The target is an SCP2 sterol-binding domain-containing protein from a Chloroflexota bacterium.

Target sequence: MPRVSSVAEVFAAMPQVFVPENAAGVNAVLQFDISGEGGGQWNVTVADKQVKVAEGAAASPTMVLAIAAGDYLAMINGESNPMNLFMQGKIKLTGDMQMALKMQSMFKMA

Starting minibinder sequence: GHFEPKKKTPEEKEEIVKSMKLFFPEYFELYEEVKKIDVNDKKAMKKIYKKAEKLSGNKELGYDVVMNMVNNLSN

A model of the two together, with the target as the first chain:
Amino acid sequence: MPRVSSVAEVFAAMPQVFVPENAAGVNAVLQFDISGEGGGQWNVTVADKQVKVAEGAAASPTMVLAIAAGDYLAMINGESNPMNLFMQGKIKLTGDMQMALKMQSMFKMA
Amino acid sequence: GHFEPKKKTPEEKEEIVKSMKLFFPEYFELYEEVKKIDVNDKKAMKKIYKKAEKLSGNKELGYDVVMNMVNNLSN
Repeated sequence: MPRVSSVAEVFAAMPQVFVPENAAGVNAVLQFDISGEGGGQWNVTVADKQVKVAEGAAASPTMVLAIAAGDYLAMINGESNPMNLFMQGKIKLTGDMQMALKMQSMFKMA
Repeated sequence: GHFEPKKKTPEEKEEIVKSMKLFFPEYFELYEEVKKIDVNDKKAMKKIYKKAEKLSGNKELGYDVVMNMVNNLSN
């Protein structure tokens, strides 16, 4: 993914970086709660090896990822290591942790 | 009330390590090596930093990973 300057750009790019080959059998709703300036809520539905991105909260998400906008952009742009963000408590994951693991392979974010 | 947070509690450290094992198994393997190493052993630490650089993609990010492991998780 090219360098991004806003969180909205990341979600606009998700269909373009989606890897259908890694999504076989996946039926999930991935909720992203991005806090702070430039943040918002996005939900990403993966089903039938297809992806749909929408703004807002999903009613019954499979998992929720919460992170501040600045930290999210730094991570996507390769300026922060996600392991460091986890060690600092800046990434919060709830819900289906196995689906959270699969998310890493379904999108070519870096 | 008015004290800054100092160090992570043992329970907080355990949760971070569980997450590392689940989401970042290669970093968990590195952490297991870091726990066994005398931080004053320059040769051993050099190998650790090289592994961290490879996992993280650059020297600066790798250094930060190792420093967090040593200072926040292993003490």

Every structure and every effect on binding described here is a computer prediction, not a measurement.

## Candidate 1: Phe24

Does changing the binder's phenylalanine 24 to isoleucine leave binding unchanged?

Prediction: No, binding goes down. In the starting design, this loop residue rests against the target's Pro82, Met83 and Phe86. With isoleucine, no reliable bound arrangement emerges, so there are no new contacts to inspect. A smaller, branched side chain may cover that hydrophobic patch less well than a flat ring. The starting sequence remains the working design, the one each new candidate builds on and is compared with.

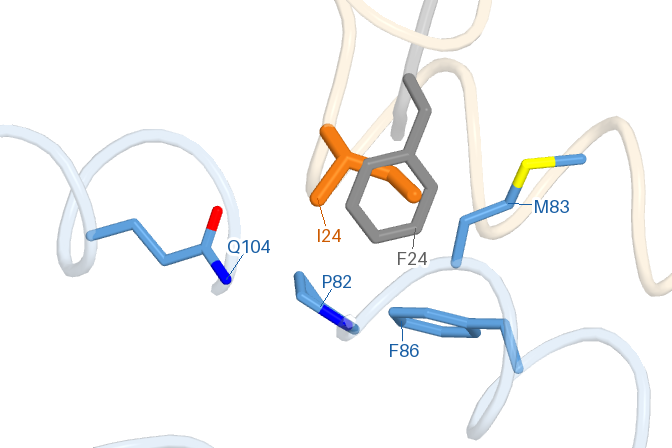
Phenylalanine 24 to isoleucine by the target's Pro82, Met83, Phe86 and Gln104, with the old side chain gray, the new one orange and target residues blue. Only one of the repeated predictions is pictured each time, with dashes for its possible hydrogen bonds; only those that persist from model to model count as bonds in the text.

## Candidate 2: Met69

Does methionine 69 to arginine improve binding to the target?

Prediction: No, it makes binding worse. Met69, on the binder's fourth helix, only grazes the target's Met87, and the arginine version cannot be placed with confidence. A charge may be unwelcome beside that greasy side chain, though so faint a contact explains little. Met69 stays.

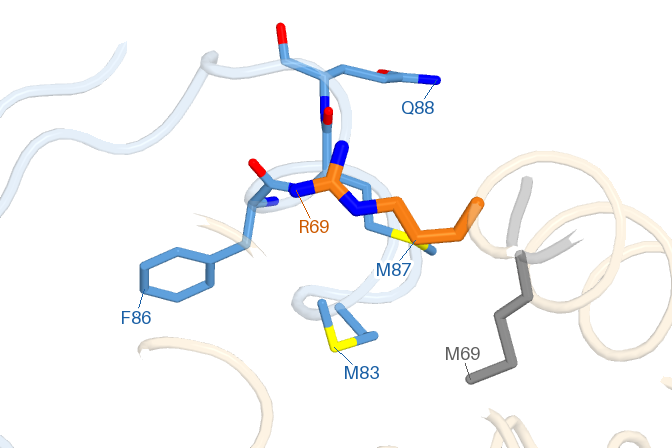
Methionine 69 to arginine, laid onto the earlier design's pose, near the target's Met83, Phe86, Met87 and Gln88.

## Candidate 3: Ser56 and Asn68

Do serine 56 to phenylalanine and asparagine 68 to isoleucine together help, hurt or make no difference?

Prediction: They hurt. Ser56, on the binder's third helix, hydrogen-bonds to the target's Asn81. Asn68, on the fourth, hydrogen-bonds to the target's Asn84 and lies against Met87. Neither replacement side chain can make such bonds, and the modelled complex becomes uncertain. Either edit could be responsible, and both are dropped.

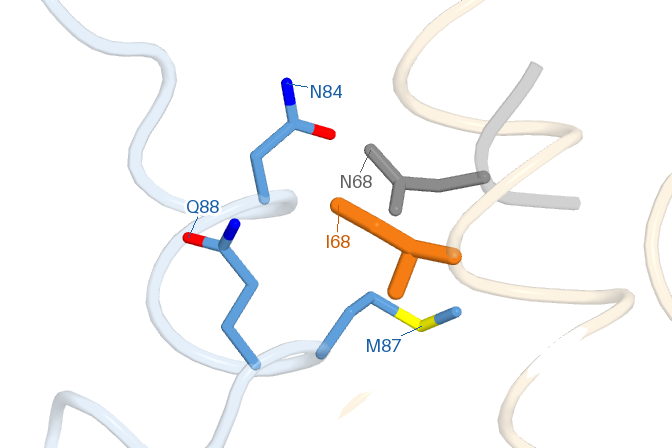
Asparagine 68 to isoleucine, with the target's Asn84, Met87 and Gln88.

## Candidate 4: Ser56

Does serine 56 to leucine leave binding unchanged?

Prediction: Yes, essentially unchanged. Leucine trades the hydrogen bond to the target's Asn81 for simple packing against it, while the binder's Leu73 slips off the target's Met87. That hydrogen bond appears dispensable, but with nothing gained, the working design keeps serine.

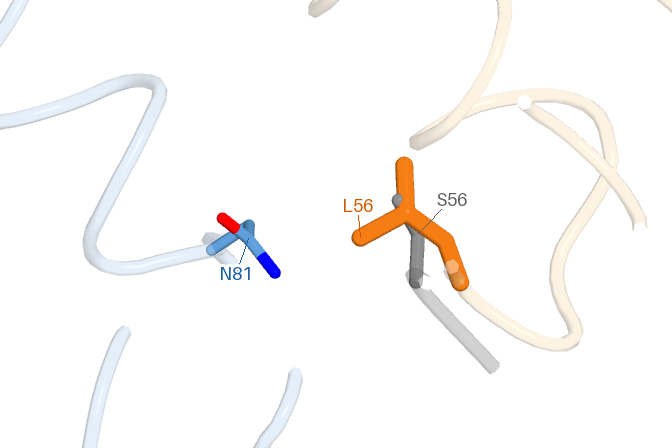
Serine 56 to leucine, beside the target's Asn81.

## Candidate 5: Ser56 and Leu61

Do serine 56 to threonine and leucine 61 to tryptophan improve binding?

Prediction: Yes, by a large margin. Leu61, on the binder's fourth helix, touches the target's loop at Ser80 and Asn81. Tryptophan spreads along that loop from Gly78 through Asn81, and its backbone hydrogen-bonds to the target's Asn84. Thr56 only brushes Asn81. Further along the binder, Asn72 replaces Leu73 against the target's Met87.

A broad ring lying over a loop is a plausible source of the gain, but neither edit is tested alone. Both enter the working design.

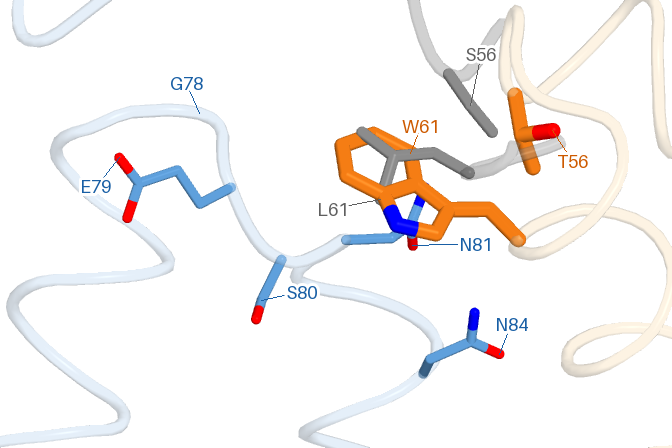
Leucine 61 to tryptophan and serine 56 to threonine, with the target's Gly78, Glu79, Ser80, Asn81 and Asn84.

## Candidate 6: Lys6

Is lysine 6 to valine helpful, harmful or neutral?

Prediction: Helpful. Lys6, in the loop at the binder's N-terminus, has no consistent contact with the target. Valine settles against the target's Gln88, and the backbone of the binder's Glu4 now hydrogen-bonds to the same residue. Valine's compact, branched shape probably steadies the loop where a long, flexible lysine does not. Val6 is carried forward.

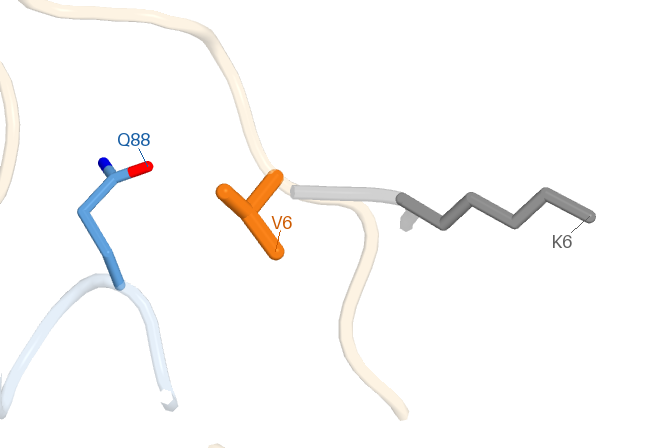
Lysine 6 to valine by the target's Gln88, with the old binder laid onto the new pose.

## Candidate 7: Ile16 and Asp64

Do isoleucine 16 to leucine and aspartate 64 to proline leave binding unchanged?

Prediction: No, binding falls sharply. Ile16, on the binder's first helix, meets the target's Phe86 and Met87, whereas leucine keeps only Phe86. Position 64 barely reaches the target's Asn84 either way. The binder's Glu4 and Val6 let go of Gln88 and its Met20 leaves Met83, although its Leu73 returns to Met87.

Proline lacks the backbone NH that a helix relies on, so it may distort the fourth helix. Leucine may also fit less well, and the two effects cannot be separated. Neither edit is kept.

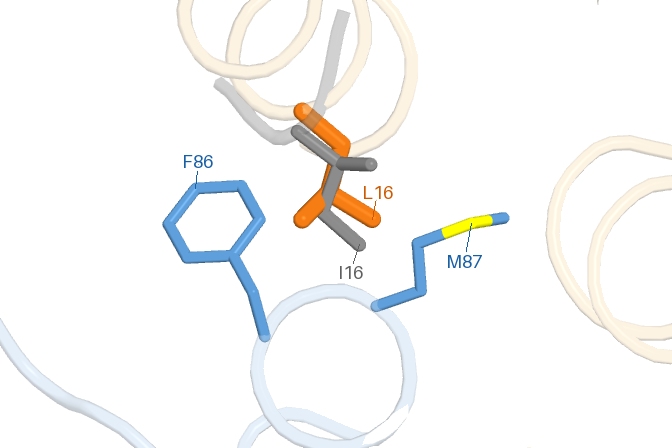
Isoleucine 16 to leucine, with the target's Phe86 and Met87.

## Candidate 8: Ser19

Does serine 19 to lysine improve binding?

Prediction: Yes. Ser19, on the binder's first helix, sits against the target's Phe86. Lysine keeps that contact and adds a hydrogen bond to the backbone of the target's Leu93. Length is the likely advantage: the carbon chain can lie along the ring while the amino group reaches a partner too distant for serine. Lys19 joins the working design.

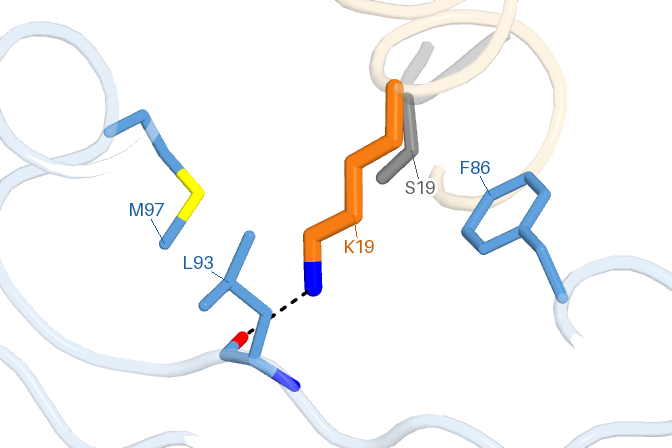
Serine 19 to lysine, with the target's Phe86, Leu93 and Met97.

## Candidate 9: Val6 and Val65

Do valine 6 to isoleucine and valine 65 to tyrosine help, hurt or make no difference?

Prediction: They hurt badly. Ile6 only skims the target's Gln88, where valine sat snugly. On the binder's fourth helix, Tyr65 presses against the target's Met83 and Met87, but Val65's backbone hydrogen bond to Asn84 is gone. The binder also loses the hydrogen bonds from Glu4 to Gln88 and from Lys8 to Met87's backbone, along with Met20's contact with Met87.

The bulky tyrosine may crowd its neighbors out, though the isoleucine could contribute. Both valines stay.

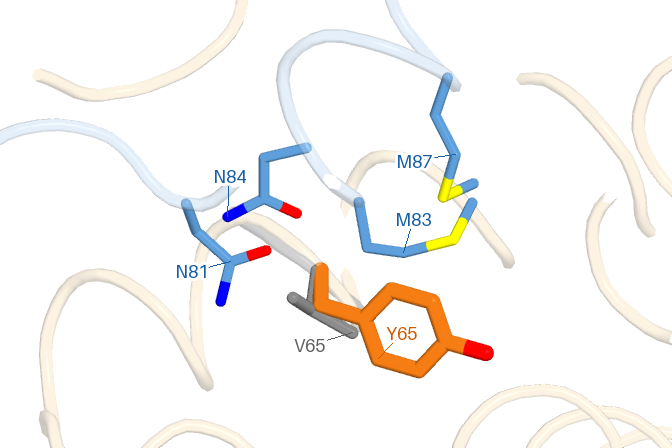
Valine 65 to tyrosine, with the target's Asn81, Met83, Asn84 and Met87.

## Candidate 10: Tyr27

Does tyrosine 27 to valine leave binding unchanged?

Prediction: No, binding drops steeply. From the binder's second helix, Tyr27 leans on the target's Met83 and hydrogen-bonds to Asn81. Valine manages only the packing. The binder's Met69 gains contact with Met87, but its Ile16 leaves Phe86, and its Glu4 and Val6 leave Gln88. Tyrosine's reach and polar tip seem to help seat the whole binder, and it is retained.

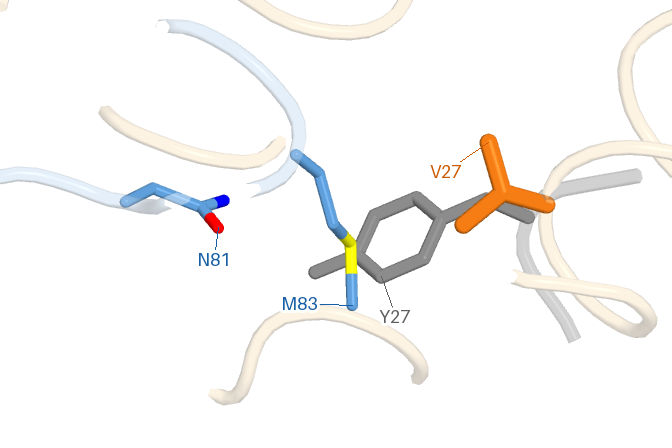
Tyrosine 27 to valine, with the target's Asn81 and Met83.

## Candidate 11: Asp64

Does aspartate 64 to histidine improve binding?

Prediction: No, it's roughly neutral. Both side chains make only glancing contact with the target's Asn84, so the negative charge here apparently matters little. That tolerance need not extend to proline, which alters the backbone itself. The working design keeps Asp64.

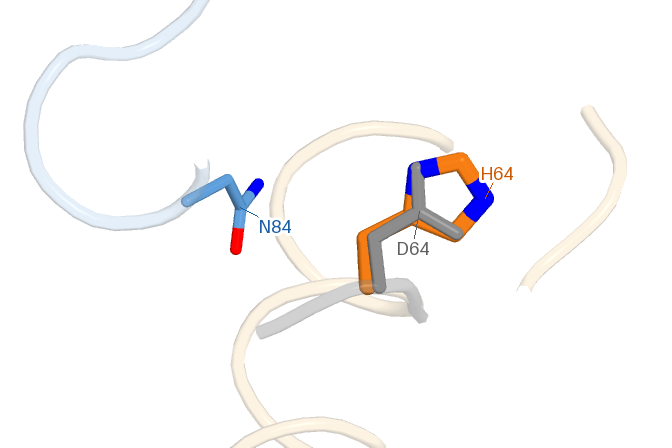
Aspartate 64 to histidine, near the target's Asn84.

## Candidate 12: Glu4

Is glutamate 4 to histidine helpful, harmful or neutral?

Prediction: Neutral. This loop residue bonds to the target's Gln88 through its backbone, and histidine does the same. A main-chain contact can survive a change of side chain, which probably explains the result. Glu4 stays.

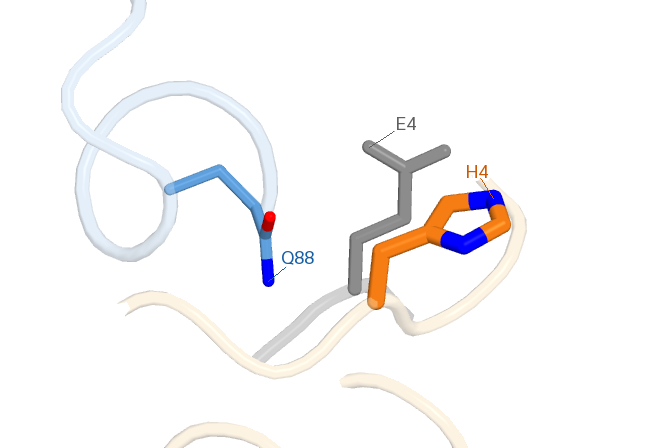
Glutamate 4 to histidine, beside the target's Gln88.

## Candidate 13: Phe24

Does phenylalanine 24 to arginine leave binding unchanged?

Prediction: No, binding goes down a long way. Arginine holds on to the target's Met83 but gives up Pro82 and Phe86. The binder's Glu4 and Val6 detach from Gln88, and its Lys8 trades a hydrogen bond to Met87's backbone for packing on Gln88. New contacts from its Val65 and Met69 to Met87 do not compensate.

Since hydrophobic isoleucine also fares poorly, this patch seems to need the ring's shape as well as its greasiness. Phe24 is kept.

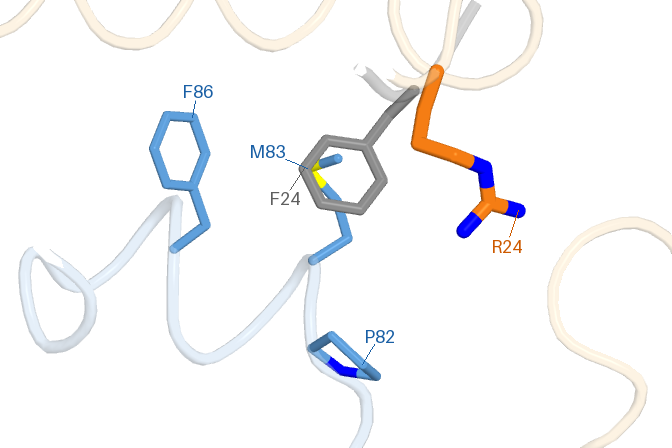
Phenylalanine 24 to arginine, with the target's Pro82, Met83 and Phe86.

## Candidate 14: Trp61 and Asn68

Do tryptophan 61 to leucine and asparagine 68 to histidine improve binding?

Prediction: No, they make it much worse. Of the target loop that tryptophan covers, leucine touches only Ser80, and the backbone bond to Asn84 disappears. His68 lies against the target's Asn84, Met87 and Gln88, but without Asn68's hydrogen bonds to Asn84 and Gln88. The binder's Glu4 and Val6 also come away from Gln88. Lost coverage and lost hydrogen bonds could each matter, and both edits are discarded.

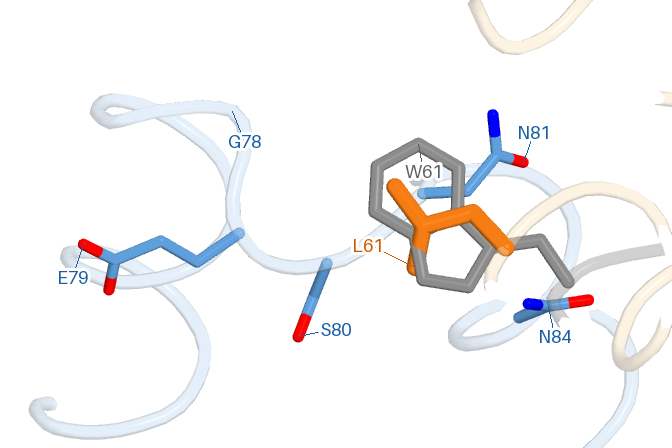
Tryptophan 61 to leucine, with the target's Gly78, Glu79, Ser80, Asn81 and Asn84.

## Candidate 15: Met20

Is methionine 20 to isoleucine helpful, harmful or neutral?

Prediction: Harmful. Met20, on the binder's first helix, nestles against the target's Met83 and Met87. Isoleucine keeps both and adds Phe86, while the binder's Met69 picks up Met87. These contacts do not explain the decline, though a stiff, branched side chain may fit less comfortably than flexible methionine. Met20 remains.

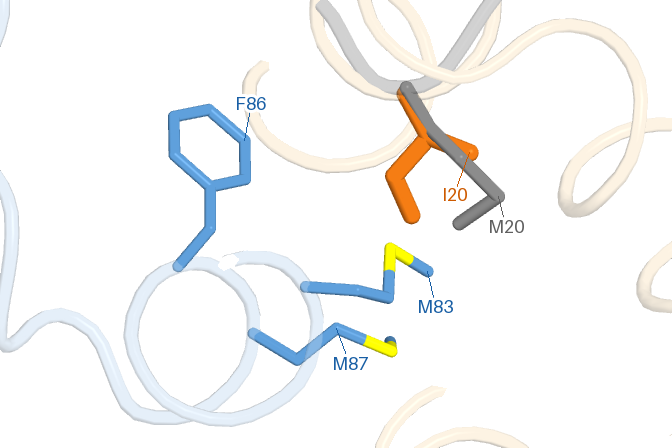
Methionine 20 to isoleucine, with the target's Met83, Phe86 and Met87.

## Candidate 16: Ile16

Does isoleucine 16 to phenylalanine leave binding unchanged?

Prediction: No, binding is far weaker. The ring still touches the target's Phe86 and Met87, and the binder's Met20 and Met69 gain contacts with Phe86 and Met87, respectively. But its Glu4 and Val6 lose Gln88, and its Lys8 loses the bond to Met87's backbone. The larger side chain may push the N-terminal loop away. Ile16 stays.

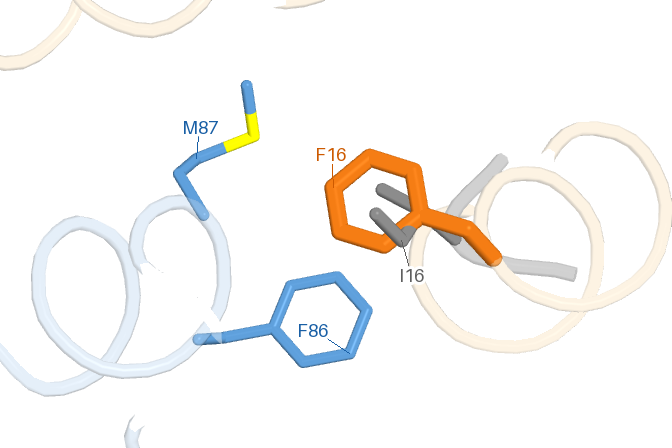
Isoleucine 16 to phenylalanine, with the target's Phe86 and Met87.

## What this target wants

The best design is candidate 8, which combines lysine 6 to valine, serine 19 to lysine, serine 56 to threonine and leucine 61 to tryptophan. It is predicted to bind far better than the start, with a confidently modelled interface.

Final sequence: GHFEPVKKTPEEKEEIVKKMKLFFPEYFELYEEVKKIDVNDKKAMKKIYKKAEKLTGNKEWGYDVVMNMVNNLSN

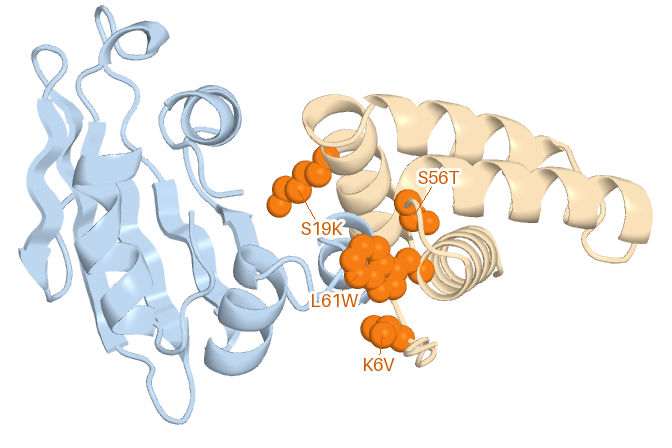
The final complex, with the target pale blue, the binder pale orange and side chains that differ from the start as orange spheres.

The predictions favor closely fitted hydrophobic residues over the target's Pro82, Met83, Phe86 and Met87: isoleucine at binder position 16, methionine at 20 and phenylalanine at 24. The binder's Leu22 and Phe23, never edited, extend this surface to the target's Met97 and Leu101, with Phe23 also reaching Leu93 and Ala100.

Around that core, they favor tyrosine at 27 to bond with the target's Asn81, lysine at 19 to reach its Leu93 backbone, and valine at 6 against its Gln88. Tryptophan at 61 over the target's loop and asparagine at 68 bonding to Asn84 and Gln88 also look valuable, though both are only tested in paired edits. Binder positions 4, 56 and 64 each tolerate a substitution.

The predictions argue against replacing the rings at binder positions 24 and 27, putting arginine at 69 or adding bulk at 16, and less certainly against tyrosine at 65 or proline at 64. Above all, they favor keeping the binder's N-terminal loop on the target's Gln88: that hold loosens in every large predicted drop, even when new contacts appear elsewhere.